Substitutions in a minibinder against a DUF302 domain-containing protein

The target was a DUF302 domain-containing protein from Alphaproteobacteria, possibly a single domain of it. Its binding site was a largely helical surface, where small and nonpolar residues lay alongside charged ones.

Target sequence: MSESLIVVVSSRPFEDTLNALVASVKHRQVEVFGIVDHAANARGAGLTLGRTTVVTFGGAKAGTPLMQAHQTLGLDLPLRVLVYETGEGQVRIAYREPRDILAGQGVAPDAFPSVGGMSAMLAAVSAEAPAGSPNRRRAPRQSSNRNG

Starting 94-residue minibinder: MKLSRKEFRNVFNEGKKQGYDESDILDVIAMTEYFYSEAYPDYPDDYKPTKKEIDKILEKILKEKEAMGYGFENISDEAVKAVVKVVYEEASKR

Computed backbone of the complex, before any changes:
Amino acid sequence: MSESLIVVVSSRPFEDTLNALVASVKHRQVEVFGIVDHAANARGAGLTLGRTTVVTFGGAKAGTPLMQAHQTLGLDLPLRVLVYETGEGQVRIAYREPRDILAGQGVAPDAFPSVGGMSAMLAAVSAEAPAGSPNRRRAPRQSSNRNG
Amino acid sequence: MKLSRKEFRNVFNEGKKQGYDESDILDVIAMTEYFYSEAYPDYPDDYKPTKKEIDKILEKILKEKEAMGYGFENISDEAVKAVVKVVYEEASKR
Repeated sequence: MSESLIVVVSSRPFEDTLNALVASVKHRQVEVFGIVDHAANARGAGLTLGRTTVVTFGGAKAGTPLMQAHQTLGLDLPLRVLVYETGEGQVRIAYREPRDILAGQGVAPDAFPSVGGMSAMLAAVSAEAPAGSPNRRRAPRQSSNRNG
Repeated sequence: MKLSRKEFRNVFNEGKKQGYDESDILDVIAMTEYFYSEAYPDYPDDYKPTKKEIDKILEKILKEKEAMGYGFENISDEAVKAVVKVVYEEASKR
């Protein structure tokens, strides 16, 4: 869990990337449970933060079997994707690989088809959101999750 | 197996040319890569898949997509078959 961030660079402005990500999730008839706008929260506290927004999404069909087996996975579900803009203006999408989330709680991922669904969904929406031309644009330097 | 950036683009564009929905193409690519890597975890990403291996992955996707959630259950068997074929054709050029 600690070092396994998957990060994808977007060639689109922040708002376009965020909106496309949400649309991509909704297109698959997956519910968006929440959006946390950390930059807005920072402004409310009198602080400054570059744009940093978490989108949470999922469905009971996928998540319930996992939580039936390991209720503490409710801490790490539903899925979360971060969209953020760096100080240099680069827009990025980041998420944790679901196998790493389960491994962090000592859960063997191979017993649950929904773990494959989580991984495939995250890969698909993070490829789609950067534009109408899905791509595997270069990842920034990142030590986690180079295992493939 | 994981498609290179060029291979990914070629598969995506060919799937679109064949008339499939962009999201379905992306989802099938992701499922194919996931299940192939699960079945053959010791193979390097650029290993050239065999037809037999890809046929096994196709069968597994068709069996499991309903239980995966996340909208994969809504992708037609025809779309899965077509896009997996395009993935195989592109990766077999290695």

All structures and binding effects here were computed rather than measured, and may be mistaken. Each variant carried one substitution and was compared with the template, meaning the best design up to that point.

Upon N74→I, the complex was predicted to form about as readily as with the starting design. In a binder loop, N74 had hydrogen-bonded to target Q29, which isoleucine only grazed. The bond seemed to contribute little, and the template kept N74.

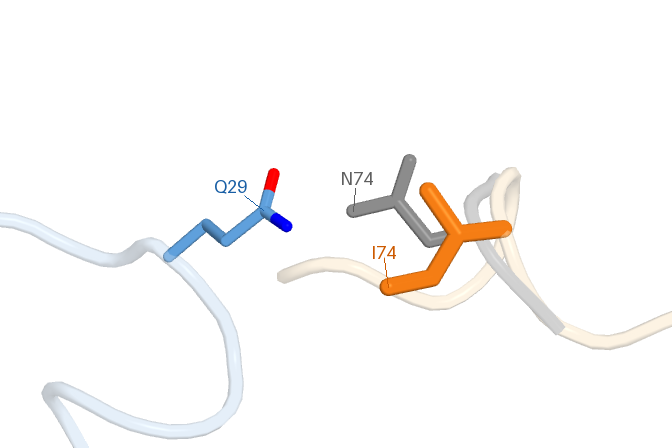
N74→I beside target Q29, with the old side chain in gray, the new one in orange and the target in blue. The close-ups each come from a single predicted structure, whose polar contacts are dashed; the text goes by what most predictions agree on, which may be fewer bonds.

The F72→T variant was modelled as engaging the target about as strongly as the template did. F72, in the same loop, had rested against target G117, A120 and M121, while the smaller threonine found no lasting partner. The ring appeared dispensable, though it was retained.

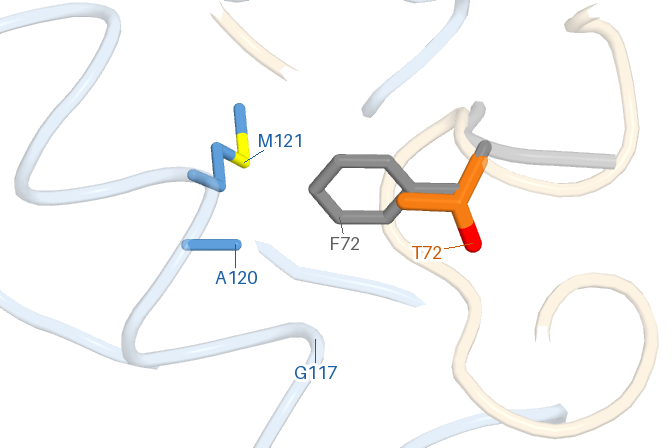
F72→T with target G117, A120 and M121.

For predicted binding, Y70→R was a large step backward. Binder loop residue Y70 had nestled among target V30, A62, L79, G117, M118 and M121, and with arginine the binder could not be placed reliably. This mostly nonpolar pocket probably suited an aromatic ring far better than a charge that needs water around it. Y70 stayed.

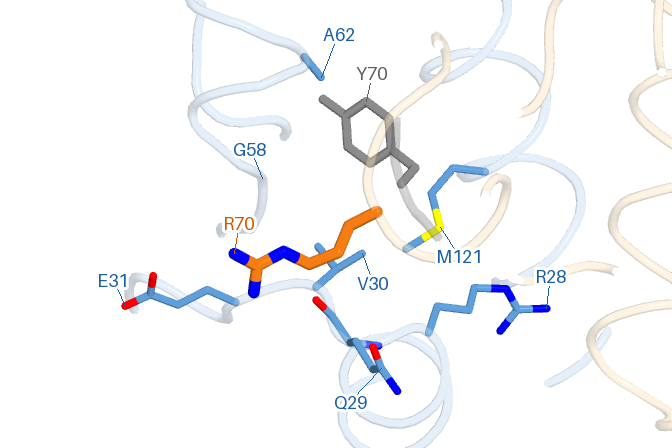
Y70→R laid onto the earlier design's pose, near target V30, G58, A62 and M121.

With L3→I, the complex was expected to form about as readily as before. The binder shifted, and this loop position lost its backbone hydrogen bond to target R136. Binder K2 and F8 also left R136, so relief of the repulsion between K2 and that arginine may have offset the lost contacts. The template was unchanged.

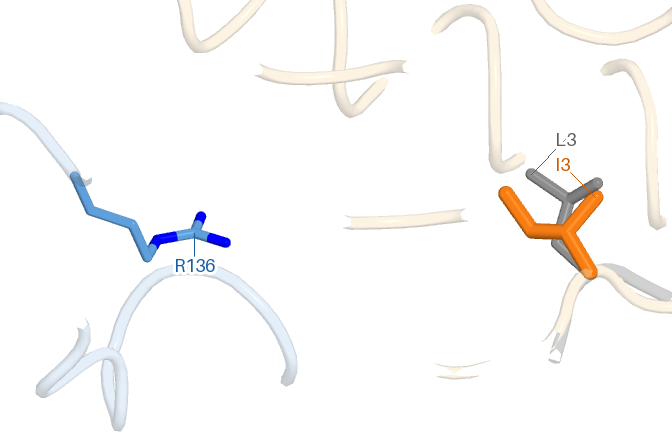
L3→I with target R136.

The F12→H variant was predicted to engage the target more strongly than the template did, and replaced it. F12, in the binder's first helix, had leaned on target P134, whereas histidine held no steady contact. Binder L3 and F8 also lost contacts with target R136, and binder D21 its hydrogen bond to target H27. These losses did not explain the gain.

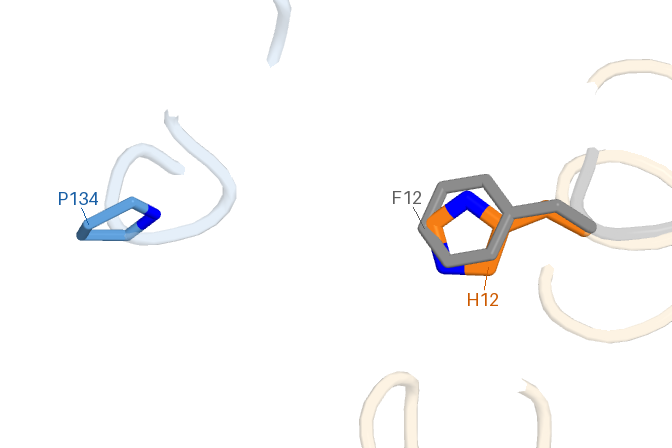
F12→H with target P134.

In computed binding, A30→D was a major setback and was dropped. A30, in the binder's second helix, had sat against target A120, and the aspartate variant had no dependable bound arrangement. A carboxylate facing this alanine-rich target helix would probably shed water with little compensation.

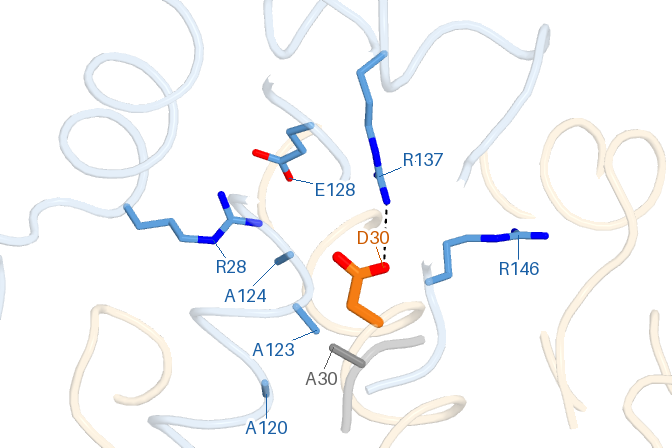
A30→D with nearby target residues, including R28, A120, A123, A124 and E128.

Upon E73→D, the modelled complex formed about as readily as the template's. Binder loop residue E73 had only brushed target K61, while the shorter aspartate made a salt bridge with it. Such pairs often add little when water competes for both charges, which may have applied here. E73 was kept.

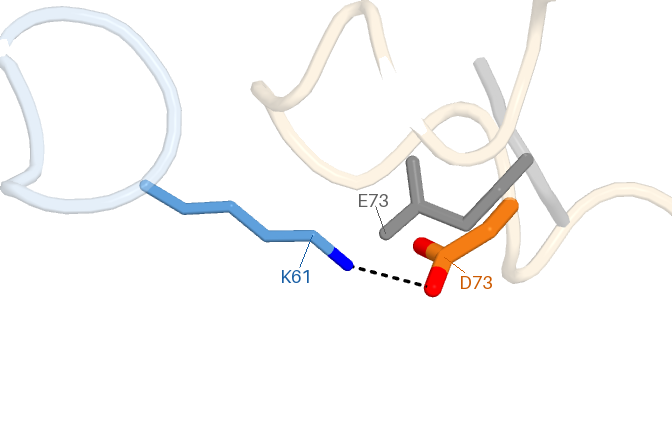
E73→D with target K61.

The A30→Y variant bound more strongly than the template in the prediction, and was carried forward along with H12. Where alanine had reached only target A120, tyrosine lay across A120, A123, A124 and A127. Those short side chains probably offered a flat, nonpolar bed for the ring. Binder D21 regained its bond to target H27, while binder M68, Y70 and F72 lost contact with target G116, V30 and M121, respectively.

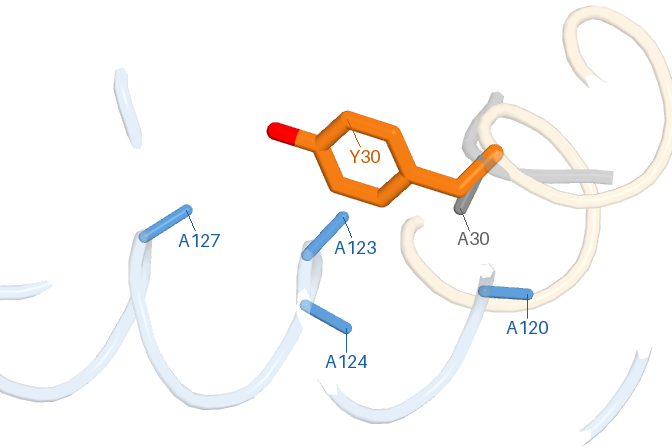
A30→Y with target A120, A123, A124 and A127.

For expected binding, R5→E was neither a gain nor a loss, and was not adopted. In this template, R5 of the first helix had no stable partner, and glutamate merely skimmed target N135, R136 and R137. Binder Y30 gained packing and a hydrogen bond with target R136, perhaps offset by binder K2 approaching the like charge of target R138.

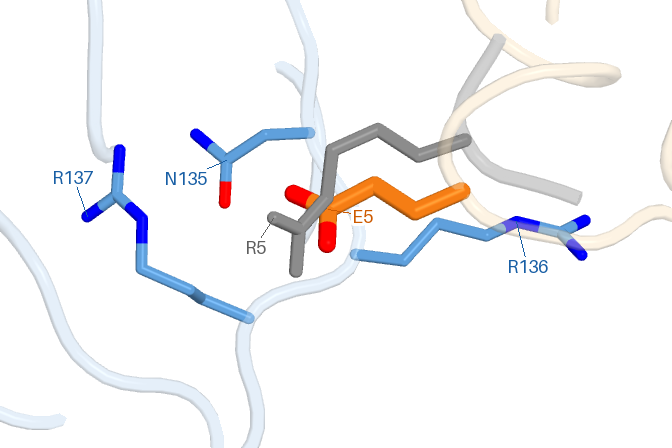
R5→E with target N135, R136 and R137.

After D27→Y, the complex was predicted to form less readily. D27, in the binder's second helix, had made a salt bridge with target R28. Tyrosine still touched R28 and added target A120, M121 and A124, but the charge pair was gone and the binder moved. The extra packing apparently could not make up for that, so D27 remained.

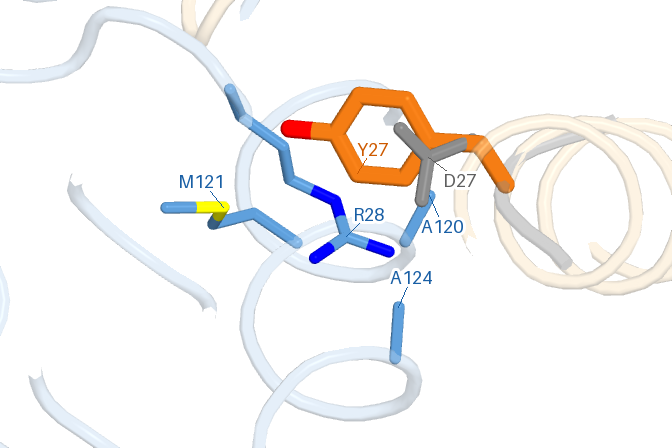
D27→Y with target R28, A120, M121 and A124.

The Y30→F variant was computed to engage the target about as strongly as the template did. Phenylalanine covered the same target alanines, A120, A123, A124 and A127, suggesting that the ring mattered more than the hydroxyl. The template kept tyrosine.

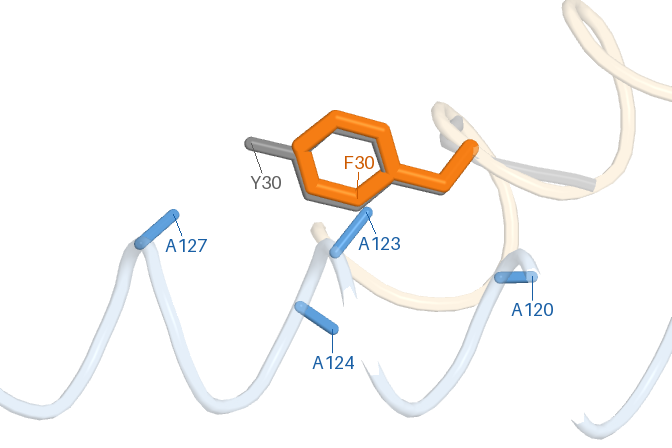
Y30→F with target A120, A123, A124 and A127.

In terms of predicted binding, F8→I made no real difference and was set aside. F8, in the binder's first helix, had touched target P134, while isoleucine made no persistent contact. Binder Y70 regained target V30. Packing against this proline seemed to matter little.

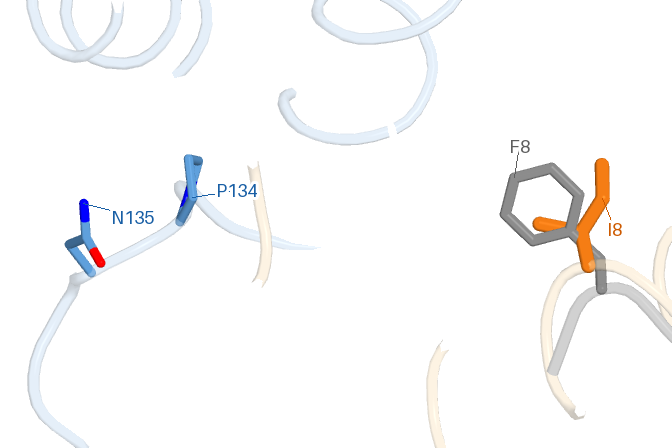
F8→I with target P134 and N135.

Upon R9→N, the complex was expected to form about as readily as before. R9, also in the first helix, had lacked a regular partner, and asparagine scarcely reached target P134. Binder D21 lost its bond to target H27 and binder D27 its packing against target R28, while binder Y70 picked up target V30. These changes seemed minor or balanced, and R9 stayed.

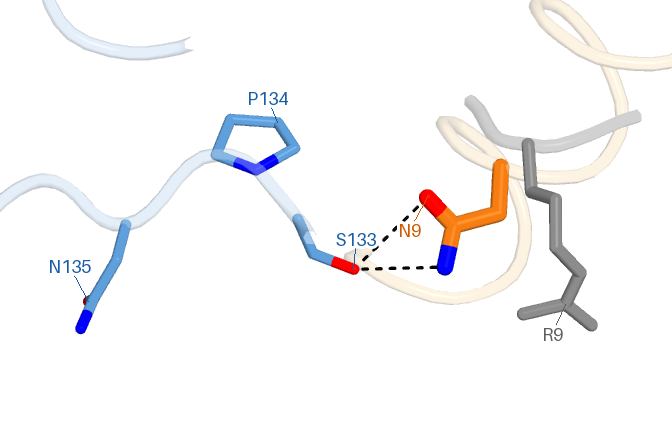
R9→N with target S133, P134 and N135.

The S23→E variant was predicted to engage the target far less strongly than the template did. S23, in the binder's second helix, had hydrogen-bonded to target E128. Glutamate put a negative charge beside that residue and bonded instead to target H27, which lost binder D21 as the binder shifted. Repulsion and added length probably both hurt, and serine was retained.

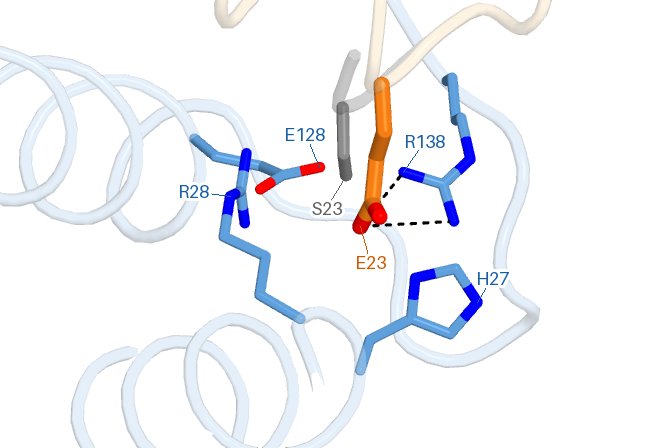
S23→E with target H27, R28, E128 and R138.

For modelled binding, L26→K was a long step backward and was discarded. L26, one helical turn further along, had packed against target E128, which lysine hardly reached despite its opposite charge. Binder S23 switched from target E128 to H27, and binder D21 and N74 lost their hydrogen bonds to the target. Leucine's nonpolar bulk may have helped seat this end of the helix.

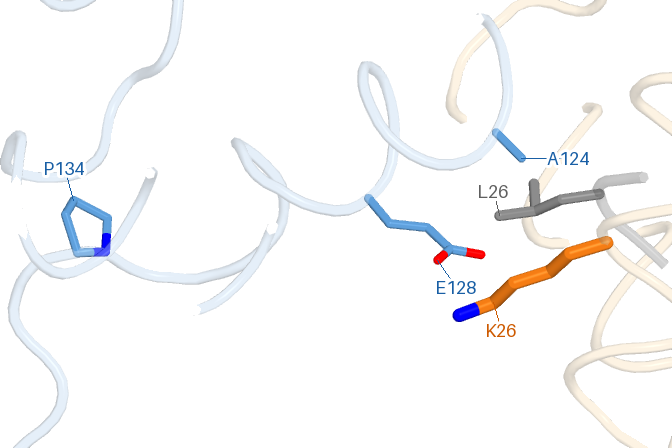
L26→K with target A124, E128 and P134.

With N10→H, the computed complex formed about as readily as the template's. Neither side chain at this first-helix position kept in contact with the target, the likely reason for the tie. N10 was left in place.

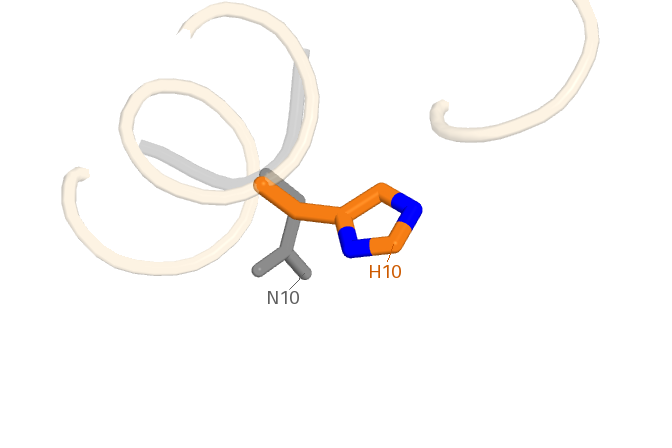
N10→H, with no target residue near enough to be drawn.

The M68→F variant was expected to hold the target about as strongly as the template did. Both residues, in the binder's third helix, lay against target P113, which seemed to accept either nonpolar side chain. Elsewhere, binder F8 and E22 gained contacts with target N135 and P134, respectively, and binder R5 neared the like charge of target R138. M68 was kept.

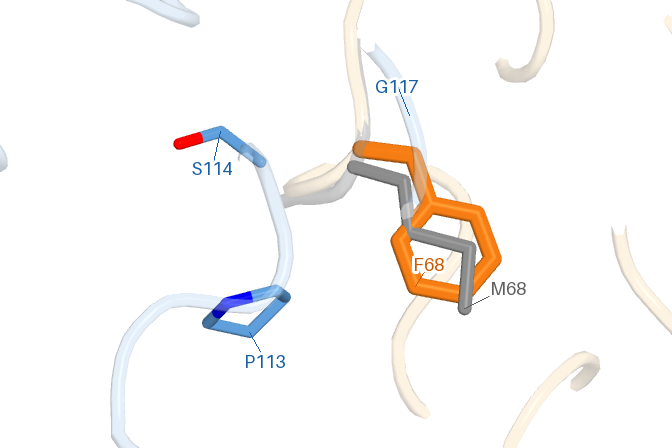
M68→F with target P113, S114 and G117.

In terms of predicted binding, M31→A was an improvement, and it entered the template. M31, in the binder's second helix, had pressed against target G116 and A120. Alanine only grazed A120, and binder F35 now settled on G116. Removing bulk may have let the two helices fit together better.

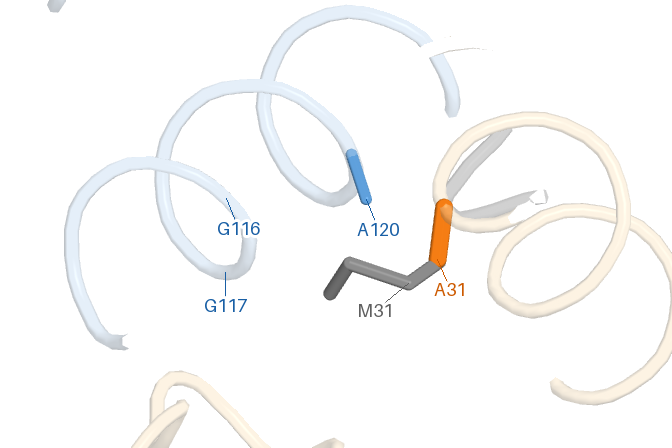
M31→A with target G116, G117 and A120.

The best design overall was F12→H + A30→Y + M31→A, which was predicted to bind far better than the start.

Its sequence: MKLSRKEFRNVHNEGKKQGYDESDILDVIYATEYFYSEAYPDYPDDYKPTKKEIDKILEKILKEKEAMGYGFENISDEAVKAVVKVVYEEASKR

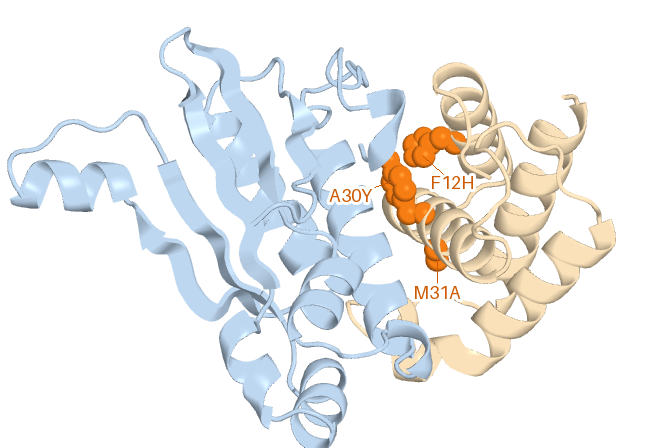
The whole final complex, with the target in pale blue, the binder in pale orange and the side chains that differ from the start as orange spheres.

Taken together, the predictions favored an interface carried by the binder's second helix and loop residue Y70. They preferred an aromatic ring, tyrosine or phenylalanine, at binder position 30 over target A120, A123 and A124, a small residue beside it at 31, and tyrosine at 70 in the pocket around target A62, L79, M118 and M121. Around that core they favored the binder's small hydrogen-bonding S23 and nonpolar L26 against target E128, and its acidic D27 opposite target R28. Binder Y34 and E38 also bonded to target R99 in the final model, but were never varied.

Histidine was preferred to phenylalanine at binder position 12 for no evident reason, while the other first-helix substitutions and those at 3, 68 and 72 to 74 made little difference. The changes to avoid, according to the predictions, were the charged side chains tried at binder positions 23, 26, 30 and 70, and trading the salt bridge at 27 for aromatic bulk.